The target is a DUF1330 domain-containing protein from Vibrio aestuarianus.

Target sequence: MYEFLVGLEVSNDEVYSDYRSAMKPILKSFGGSFGFDFVVSEVLLSEVDDPINRVFTIRFPSQTAAEAFFSDSEYLKIKAQYFDASVSHTTIISSYEKAT

Starting nanobody, numbered sequentially along the chain like the target: QVQLVESGGGLVQPGGSLRLSCAASGSSSSFNVMGWYRQAPGEQRESVASMNRDGEASYADSVKGRFTISRDNAKNTVALQMNSLKPEDTAVYYCHALRIGRYSMDYYWGQGTQVTVSS

In silico complex, binder last:
């Protein structure tokens, strides 16, 4: 399994919720899933200056599957419609191989 | 700062061949994925072919066996060999790149090159 730990600055909760609903079927078709998913009450320490108010893990069967998902044409349409309108910043906190 | 520049488009008869090239400038590191999308008039942009750093390729069903993607990680270039071209391959072809960096995920697009297949 290949996993990303992601921090977001969500600027529009309703549109971001629409993004999650639209992207989940595509994510599943690449064997992907979410793990942990948190609303952040306060950032106490960060290596980046950008705000983070949402933190989650997203995982895939392999790095190849992740790369294919993030470059998928149907995903990119959904990203352009919902994610780009609702997320002002994305921080890839870490990515790593994870034992199944 | 990153720019993707396509070349090699043109007019060709059905059954002909073209080779598209794309060069990336403004980056010293290679991209996680490079590839090609196309858009015909009145249609949505669709994936044609992509390749990761390890050389693993993916193709749209409509082009399998006719198109071949290749890339040079050191030069940050990607190419698409298009054989047995059909009128339905007529579109603007866009170079695409994905970079997953230390703290970011970045998408890049070229301005496109026209491919016209006409009898």
């Amino acid at each position: 399994m290949y996993e990303f730990l992601v921090g977001l600055e969500v600027s529009n909760d309703e549109v971001y919720s629409d993004y999650r609903s639209a992207m989940k079927p595509i994510l599943k078709s690449f064997g992907g899933s979410f793990g942990f998913d948190f609303v952040v009450s306060e950032v106490l320490l960060s290596e980046v200056d950008d705000p983070i108010n949402r933190v989650f893990t997203i995982r895939f069967p392999s790095q190849t599957a992740a790369e294919a998902f993030f470059s998928d044409s149907e995903y990119l349409k959904i990203k352009a419609q919902y994610f780009d309108a609702s997320v002002s910043h994305t921080t890839i906190i870490s990515s790593y191989e994870k034992a199944t | 700062q990153v720019q993707l520049v396509e070349s090699g488009g043109g007019l060709v008869q059905p059954g002909g061949s073209l080779r598209l090239s794309c060069a990336a400038s403004g980056s010293s590191s290679s991209f996680n994925v490079m590839g090609w999308y196309r858009q015909a008039p009145g249609e949505q942009r669709e994936s044609v072919a992509s390749m990761n750093r390890d050389g693993e390729a993916s193709y749209a069903d409509s082009v399998k066996g006719r198109f071949t993607i290749s890339r040079d990680n050191a030069k940050n270039t990607v190419a698409l060999q298009m054989n047995s071209l059909k009128p339905e391959d007529t579109a603007v072809y866009y170079c695409h790149a994905l970079r997953i960096g230390r703290y970011s995920m970045d998408y890049y697009w070229g301005q496109g090159t026209q491919v016209t297949v006409s009898s």

All structures and outcomes here are computed rather than measured, with each effect judged by comparing predicted interfaces.

## Round 1

What do Leu98Phe, Arg102Leu, Tyr103Lys and Tyr107Glu do to CDR3?

By the model, they leave the nanobody less likely to bind, so the starting design remains the reference, the best so far. Tyr103 hydrogen-bonds to the target's Glu47, rests against Val48 and Thr91, and pairs backbones with Ile92, while Tyr107 lies against its Phe70, Leu76 and Lys79. The variant docks differently, with Lys103 reaching the target's Ser95, Leu102 its Tyr2 and Phe98 its Phe70. Glu107 makes no lasting contact, and the new interactions apparently fail to replace the old.

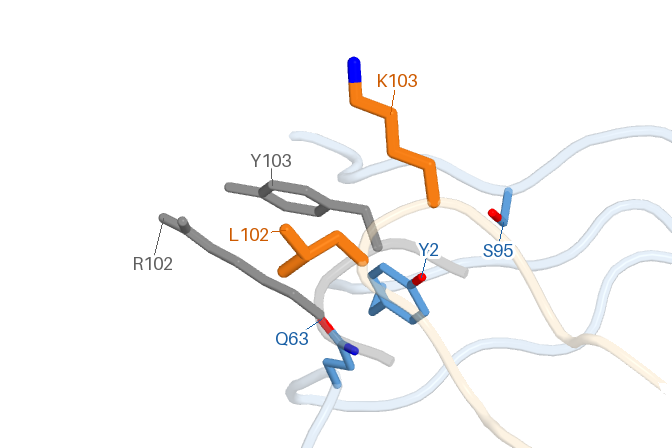
Tyr103Lys and Arg102Leu near the target's Tyr2, Gln63 and Ser95, with the old binder laid onto the new pose, old side chains gray, new ones orange and target residues blue. Each close-up shows one of several predicted models, with close polar atoms joined by dashes; the text goes by what most predictions agree on, which may be fewer bonds.

## Round 2

How does the binder take Asn52Asp in CDR2 with Ile100Met, Gly101Val and Tyr103Thr in CDR3?

It becomes much less likely to bind, and the model cannot place it reliably. In the reference, Ile100 sits against the target's Phe4, and Asn52 is near its Glu67, where aspartate could be repelled. Threonine is also probably too short to span the contacts of Tyr103. No single cause can be separated out.

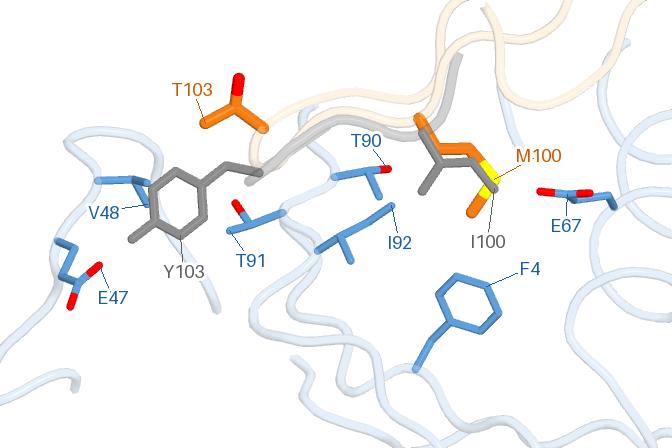
Tyr103Thr and Ile100Met, with the target's Phe4, Glu47, Val48 and Ile92.

## Round 3

What comes of Arg53Lys, Ala57Thr and Ser58Arg in CDR2, plus Tyr107His in CDR3?

The model finds this design more likely to bind, and it becomes the reference. Arg58 reaches the target's Ala68, where serine had no stable contact, and the binder's His96 now touches the target's Ser71. His107 keeps tyrosine's contact with the target's Lys79 but gives up Leu76 and Phe70, including a hydrogen bond to the latter's backbone. Positions 53 and 57 stay out of contact. Arginine's reach may help, though it is not tested alone.

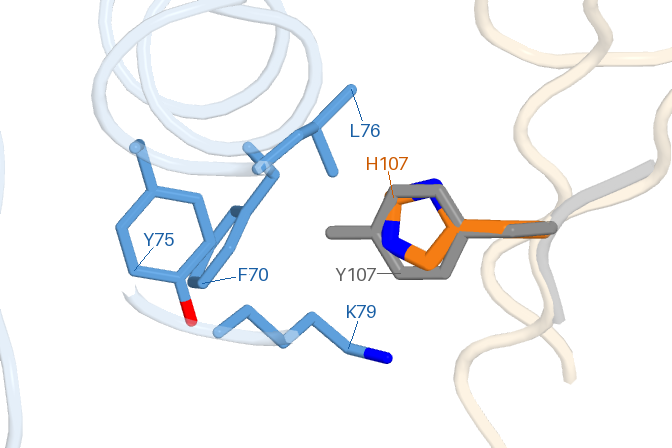
Tyr107His beside the target's Phe70, Leu76 and Lys79.

## Round 4

What happens with Asn52Gln in CDR2 and Met105Asn in CDR3?

Binding is predicted to be far less likely, and no dependable pose emerges. Met105 nestles against the target's Phe70 and Ile92, a nonpolar surface that would offer little to a short, polar asparagine. That is a plausible cause, but the longer side chain at 52, near the target's Thr64 and Glu67, may contribute.

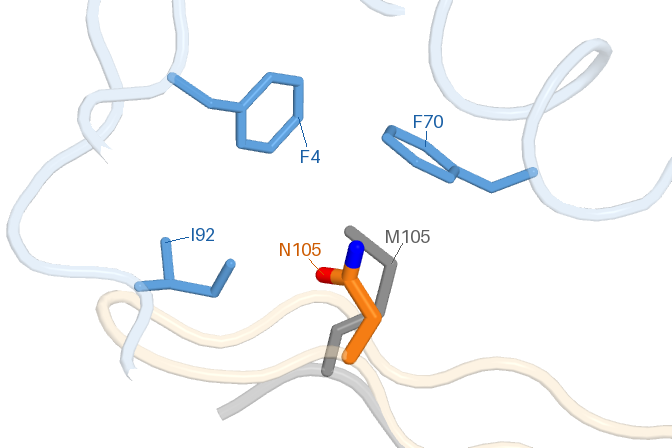
Met105Asn laid onto the earlier pose, with the target's Phe4, Phe70 and Ile92.

## Round 5

And Met105Ile on its own?

This change makes the binder less likely to bind, by the model, and is dropped. Ile105 still meets the target's Phe70 and Ile92 and even adds Phe4, but the nearby Tyr103 loses its packing against the target's Glu47 and Thr91. Being hydrophobic seems insufficient here: a side chain branched close to the backbone may shift the loop where flexible methionine fits.

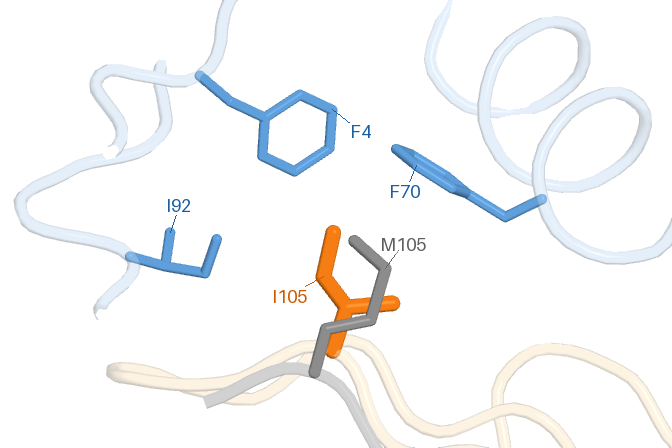
Met105Ile among the target's Phe4, Phe70 and Ile92.

## Round 6

Where do Arg58Ala in CDR2 and Tyr103Met in CDR3 lead?

The variant is about as likely to bind as the reference, by the model, and the reference stays. The pose differs, however. Position 58 moves from the target's Ala68 to Leu76 and Lys77. Position 103 leaves the target's Glu47, Val48, Thr91 and Ile92 for a backbone hydrogen bond with Ser95 and packing on Tyr96. The tie therefore says little about whether methionine can replace tyrosine in the original arrangement.

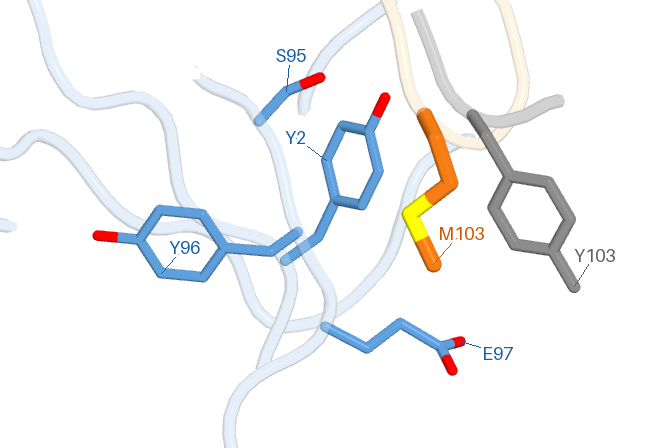
Tyr103Met near the target's Tyr2, Ser95 and Tyr96, with the old binder laid onto the new pose.

## Round 7

What follows from Asn32Phe in CDR1, Asn52Val and Glu56Lys in CDR2, and Ser104Asn in CDR3?

The model rates the result far less likely to bind and cannot settle on a placement. In the reference, Asn32 hydrogen-bonds to the target's Glu67, Asn52 lies close by, and Glu56 hydrogen-bonds to the target's Thr64. Replacing both asparagines with nonpolar residues may suit this polar helical face poorly, though the other changes cannot be cleared.

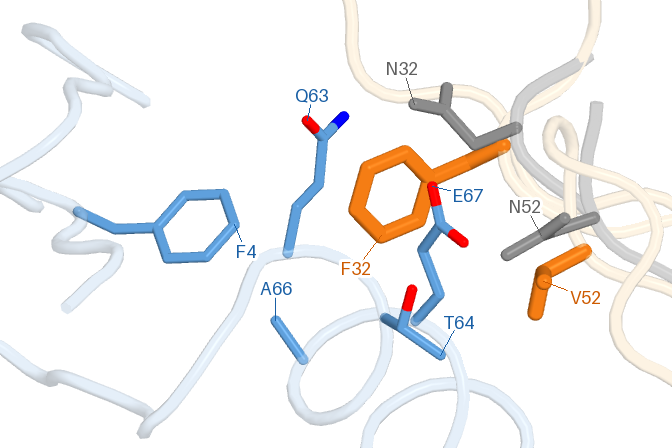
Asn32Phe and Asn52Val, with the target's Gln63, Thr64 and Glu67.

## Round 8

What does Glu56Val do alone in CDR2?

It makes the nanobody more likely to bind, by the model, and is carried forward. Valine gives up glutamate's hydrogen bond to the target's Thr64 but still packs against it, and the binder's Asn52 now supplies a hydrogen bond to that threonine. The binder's His96 loses contact with the target's Ser71. A compact nonpolar side chain may suit threonine's methyl group while leaving its hydroxyl to a neighbor.

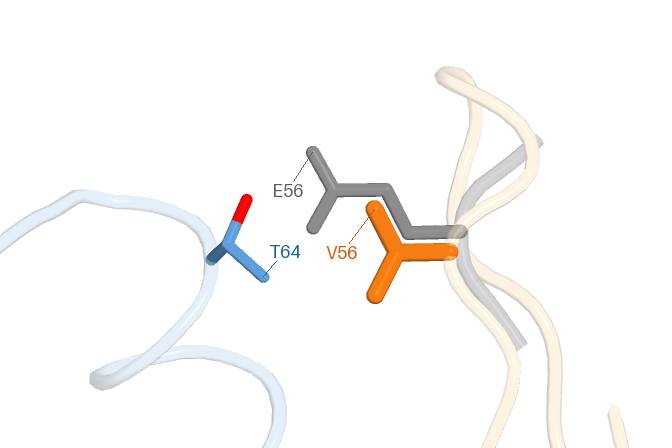
Glu56Val next to the target's Thr64.

## Round 9

How does Val56Gln fare alongside Arg102Pro, Tyr103Ile and Ser104Asn in CDR3?

Together they leave the design much less likely to bind in the model. Proline removes the salt bridge that Arg102 makes to the target's Glu47 in the reference. Ile103 keeps the backbone pairing with the target's Ile92 but loses tyrosine's hold on Glu47, Val48 and Thr91. Gln56 hydrogen-bonds to the target's Thr64 while Asn52 stops doing so. Letting go of the Glu47 loop probably explains part of the drop.

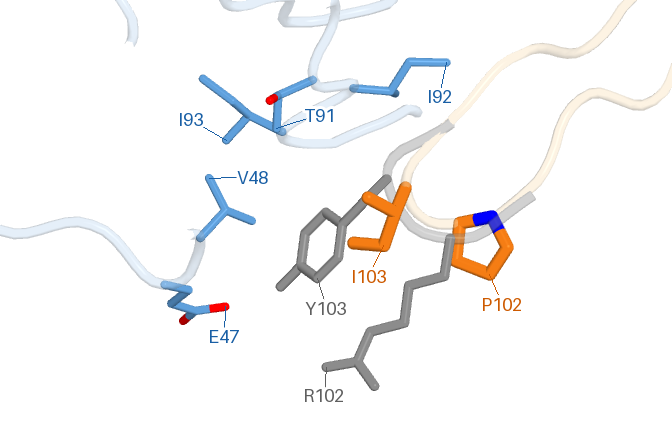
Tyr103Ile and Arg102Pro near the target's Glu47, Val48 and Ile92.

## Round 10

What about Ser30Val in CDR1 with Ile100Leu in CDR3?

This pair is more likely to bind, by the model, and gives the new reference. Position 30 has no lasting target contact either way, and leucine leans on the target's Phe4 as isoleucine did. Elsewhere, Tyr103 gains the target's Ile93, while Asn32 eases away from its Glu67. Leucine's shape may seat CDR3 better, but the contacts do not clearly explain the gain or assign it to either change.

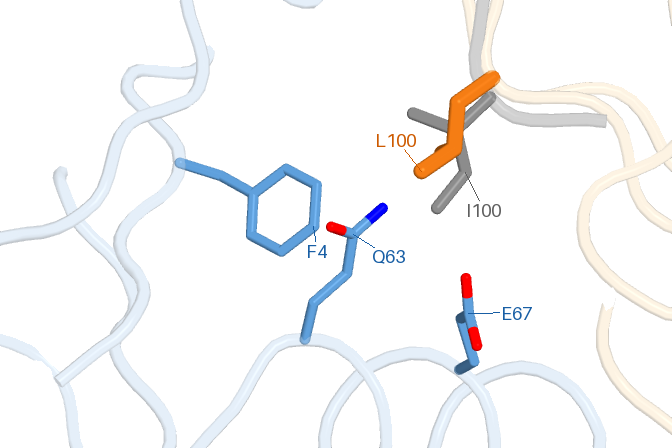
Ile100Leu with the target's Phe4, Gln63 and Glu67.

## Round 11

What is the effect of Asn32Lys and Val33Phe in CDR1?

The binder comes out far less likely to bind in the prediction. Lys32 only grazes the target's Gln63 and Glu67, as asparagine did, and forms no salt bridge. Phe33 takes valine's place against Glu67. The binder's Asn52 loses its hydrogen bond to that glutamate, and framework Tyr37 leaves the target's Leu76. Despite new contacts from the binder's Arg45 and Leu98, the added bulk may unsettle the fit.

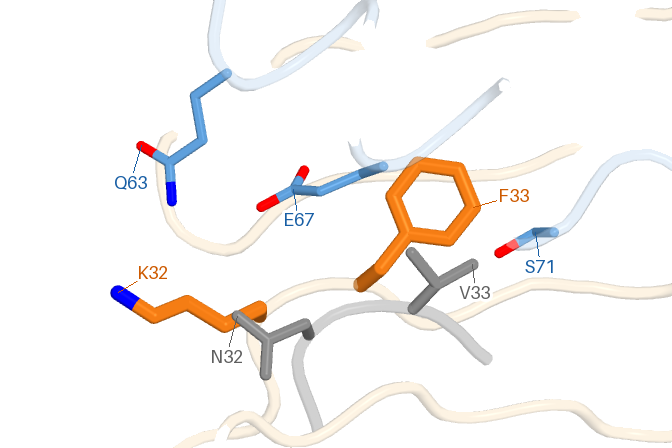
Val33Phe and Asn32Lys near the target's Gln63, Glu67 and Ser71.

## Round 12

What if CDR3 receives Leu98Gln, Leu100Met, Tyr103Glu and Ser104Thr?

The model then finds binding much less likely and offers no trustworthy pose. Glutamate at 103 would put a negative charge near the target's Glu47 and remove the ring that lies against its Val48 and Ile93. That is a reasonable suspect, although Leu100, the partner of the target's Phe4, is replaced too.

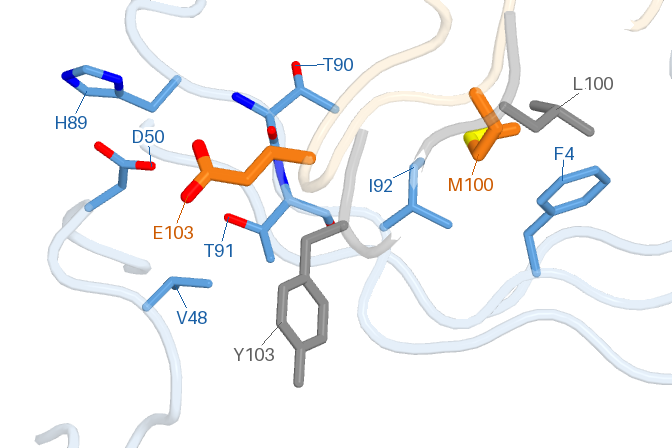
Tyr103Glu and Leu100Met laid onto the earlier pose, with the target's Phe4, Val48, Asp50 and Ile92.

## Round 13

How do Arg58Asp in CDR2 and Ser104Asn in CDR3 compare with the reference?

They are far less likely to yield binding, by the model. Short, acidic Asp58 loses arginine's contact with the target's Ala68, while position 104 only brushes its Ile92 before and after. The binder's Asn52, Tyr103 and Met105 also lose contacts with the target's Thr64, Ile93 and Phe4, respectively. Asn32 and His107 regain some packing, but the interface seems looser overall, and either change could be responsible.

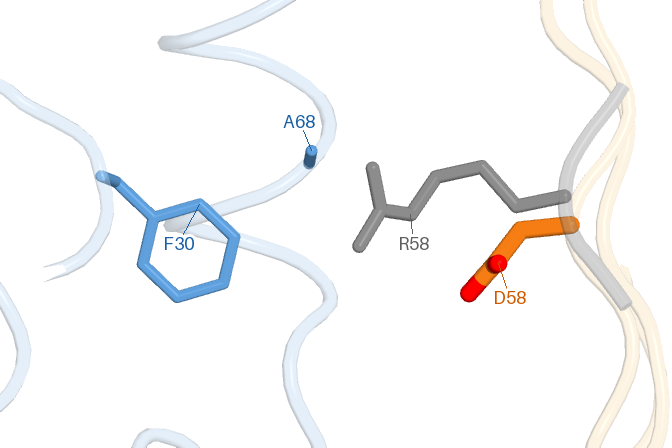
Arg58Asp near the target's Phe30 and Ala68.

## Round 14

What results from Asn32Asp in CDR1 and Tyr103Ala in CDR3?

A design much less likely to bind, according to the model. Asp32 presses against the target's Glu67, bringing like charges together. Ala103 loses tyrosine's contacts with the target's Glu47, Val48 and Ile93, and even the backbone pairing with Ile92. Repulsion and lost packing probably both matter.

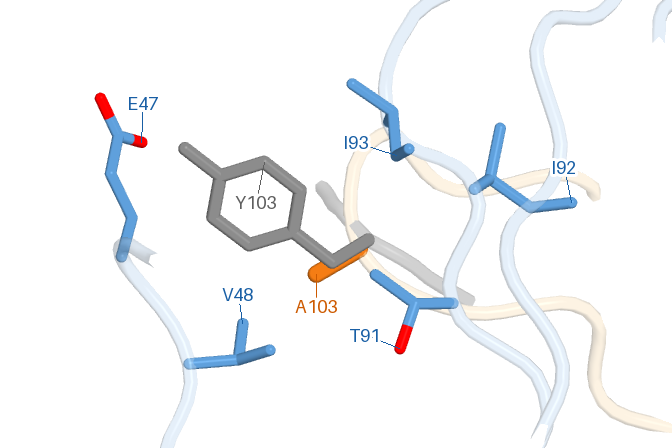
Tyr103Ala facing the target's Glu47, Val48, Ile92 and Ile93.

## Round 15

How do Asn32Leu in CDR1 and Val56Ser in CDR2 turn out?

By the model, the variant is far less likely to bind. Leu32 packs against the target's Glu67 but cannot hydrogen-bond to its charged group. Ser56 hardly reaches the target's Thr64, where valine sat snugly, and Leu100 comes away from its Phe4. The loss fits a preference for packing at 56, though the two changes cannot be disentangled.

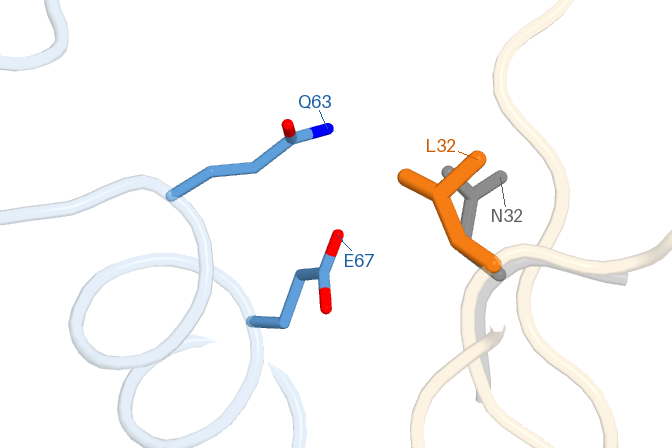
Asn32Leu beside the target's Gln63 and Glu67.

## Round 16

What do Lys53Ser in CDR2 and Gly101Leu in CDR3 bring?

Binding becomes less likely in the model, so the reference stands. Position 53 remains clear of the target, Leu101 only skims its Ile92, and Asn32 regains packing on its Glu67. These contacts do not explain the decline. Glycine may permit a loop shape that leucine resists.

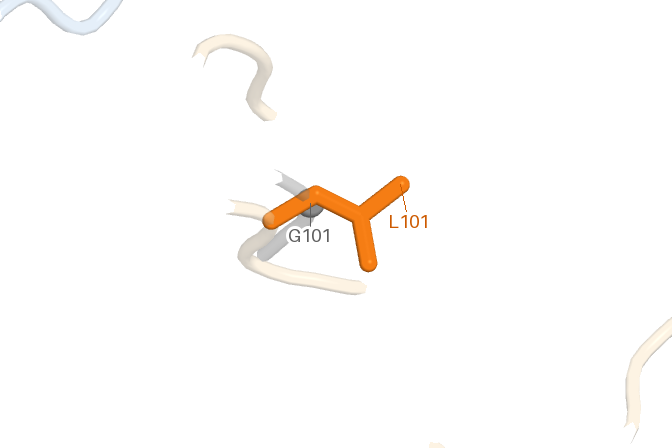
Gly101Leu, with no target residue close enough to be drawn.

## The resulting design

The best design is the round 10 reference, which carries Ser30Val, Arg53Lys, Glu56Val, Ala57Thr, Ser58Arg, Ile100Leu and Tyr107His. The model places it confidently and finds it far more likely to bind than the starting nanobody.

Final sequence: QVQLVESGGGLVQPGGSLRLSCAASGSSSVFNVMGWYRQAPGEQRESVASMNKDGVTRYADSVKGRFTISRDNAKNTVALQMNSLKPEDTAVYYCHALRLGRYSMDHYWGQGTQVTVSS

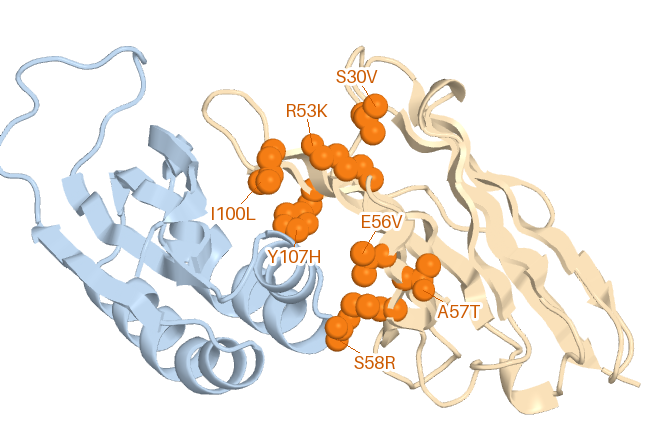
The final complex, with the target pale blue, the binder pale orange and side chains that differ from the start as orange spheres.

So what does this target want from a binder?

The predictions favor a CDR3 that covers the target's nonpolar Phe4, Phe70 and Ile92, with leucine at 100 and flexible methionine at 105. In this pose they favor tyrosine at 103, which pairs backbones with the target's Ile92, packs on Val48 and Ile93, and hydrogen-bonds to Glu47, while Arg102 adds a salt bridge to the same glutamate.

Along the target's helices, the favored binder offers small Val33 against Glu67, polar Asn52 to bond with Thr64 and Glu67, compact Val56 against Thr64, and long Arg58 to reach Ala68. Its unchanged framework residues Tyr37, Gln44, Ser47 and Trp109 engage the target's Ser71, Ser73, Leu76 and Lys77.

The predictions argue against acidic side chains near the target's Glu47 or Glu67, bulk at binder positions 32 and 33, small residues at 103, and branched or polar ones at 105. Only Glu56Val and Met105Ile are tested alone, so the other preferences remain inferences from grouped changes and modelled contacts.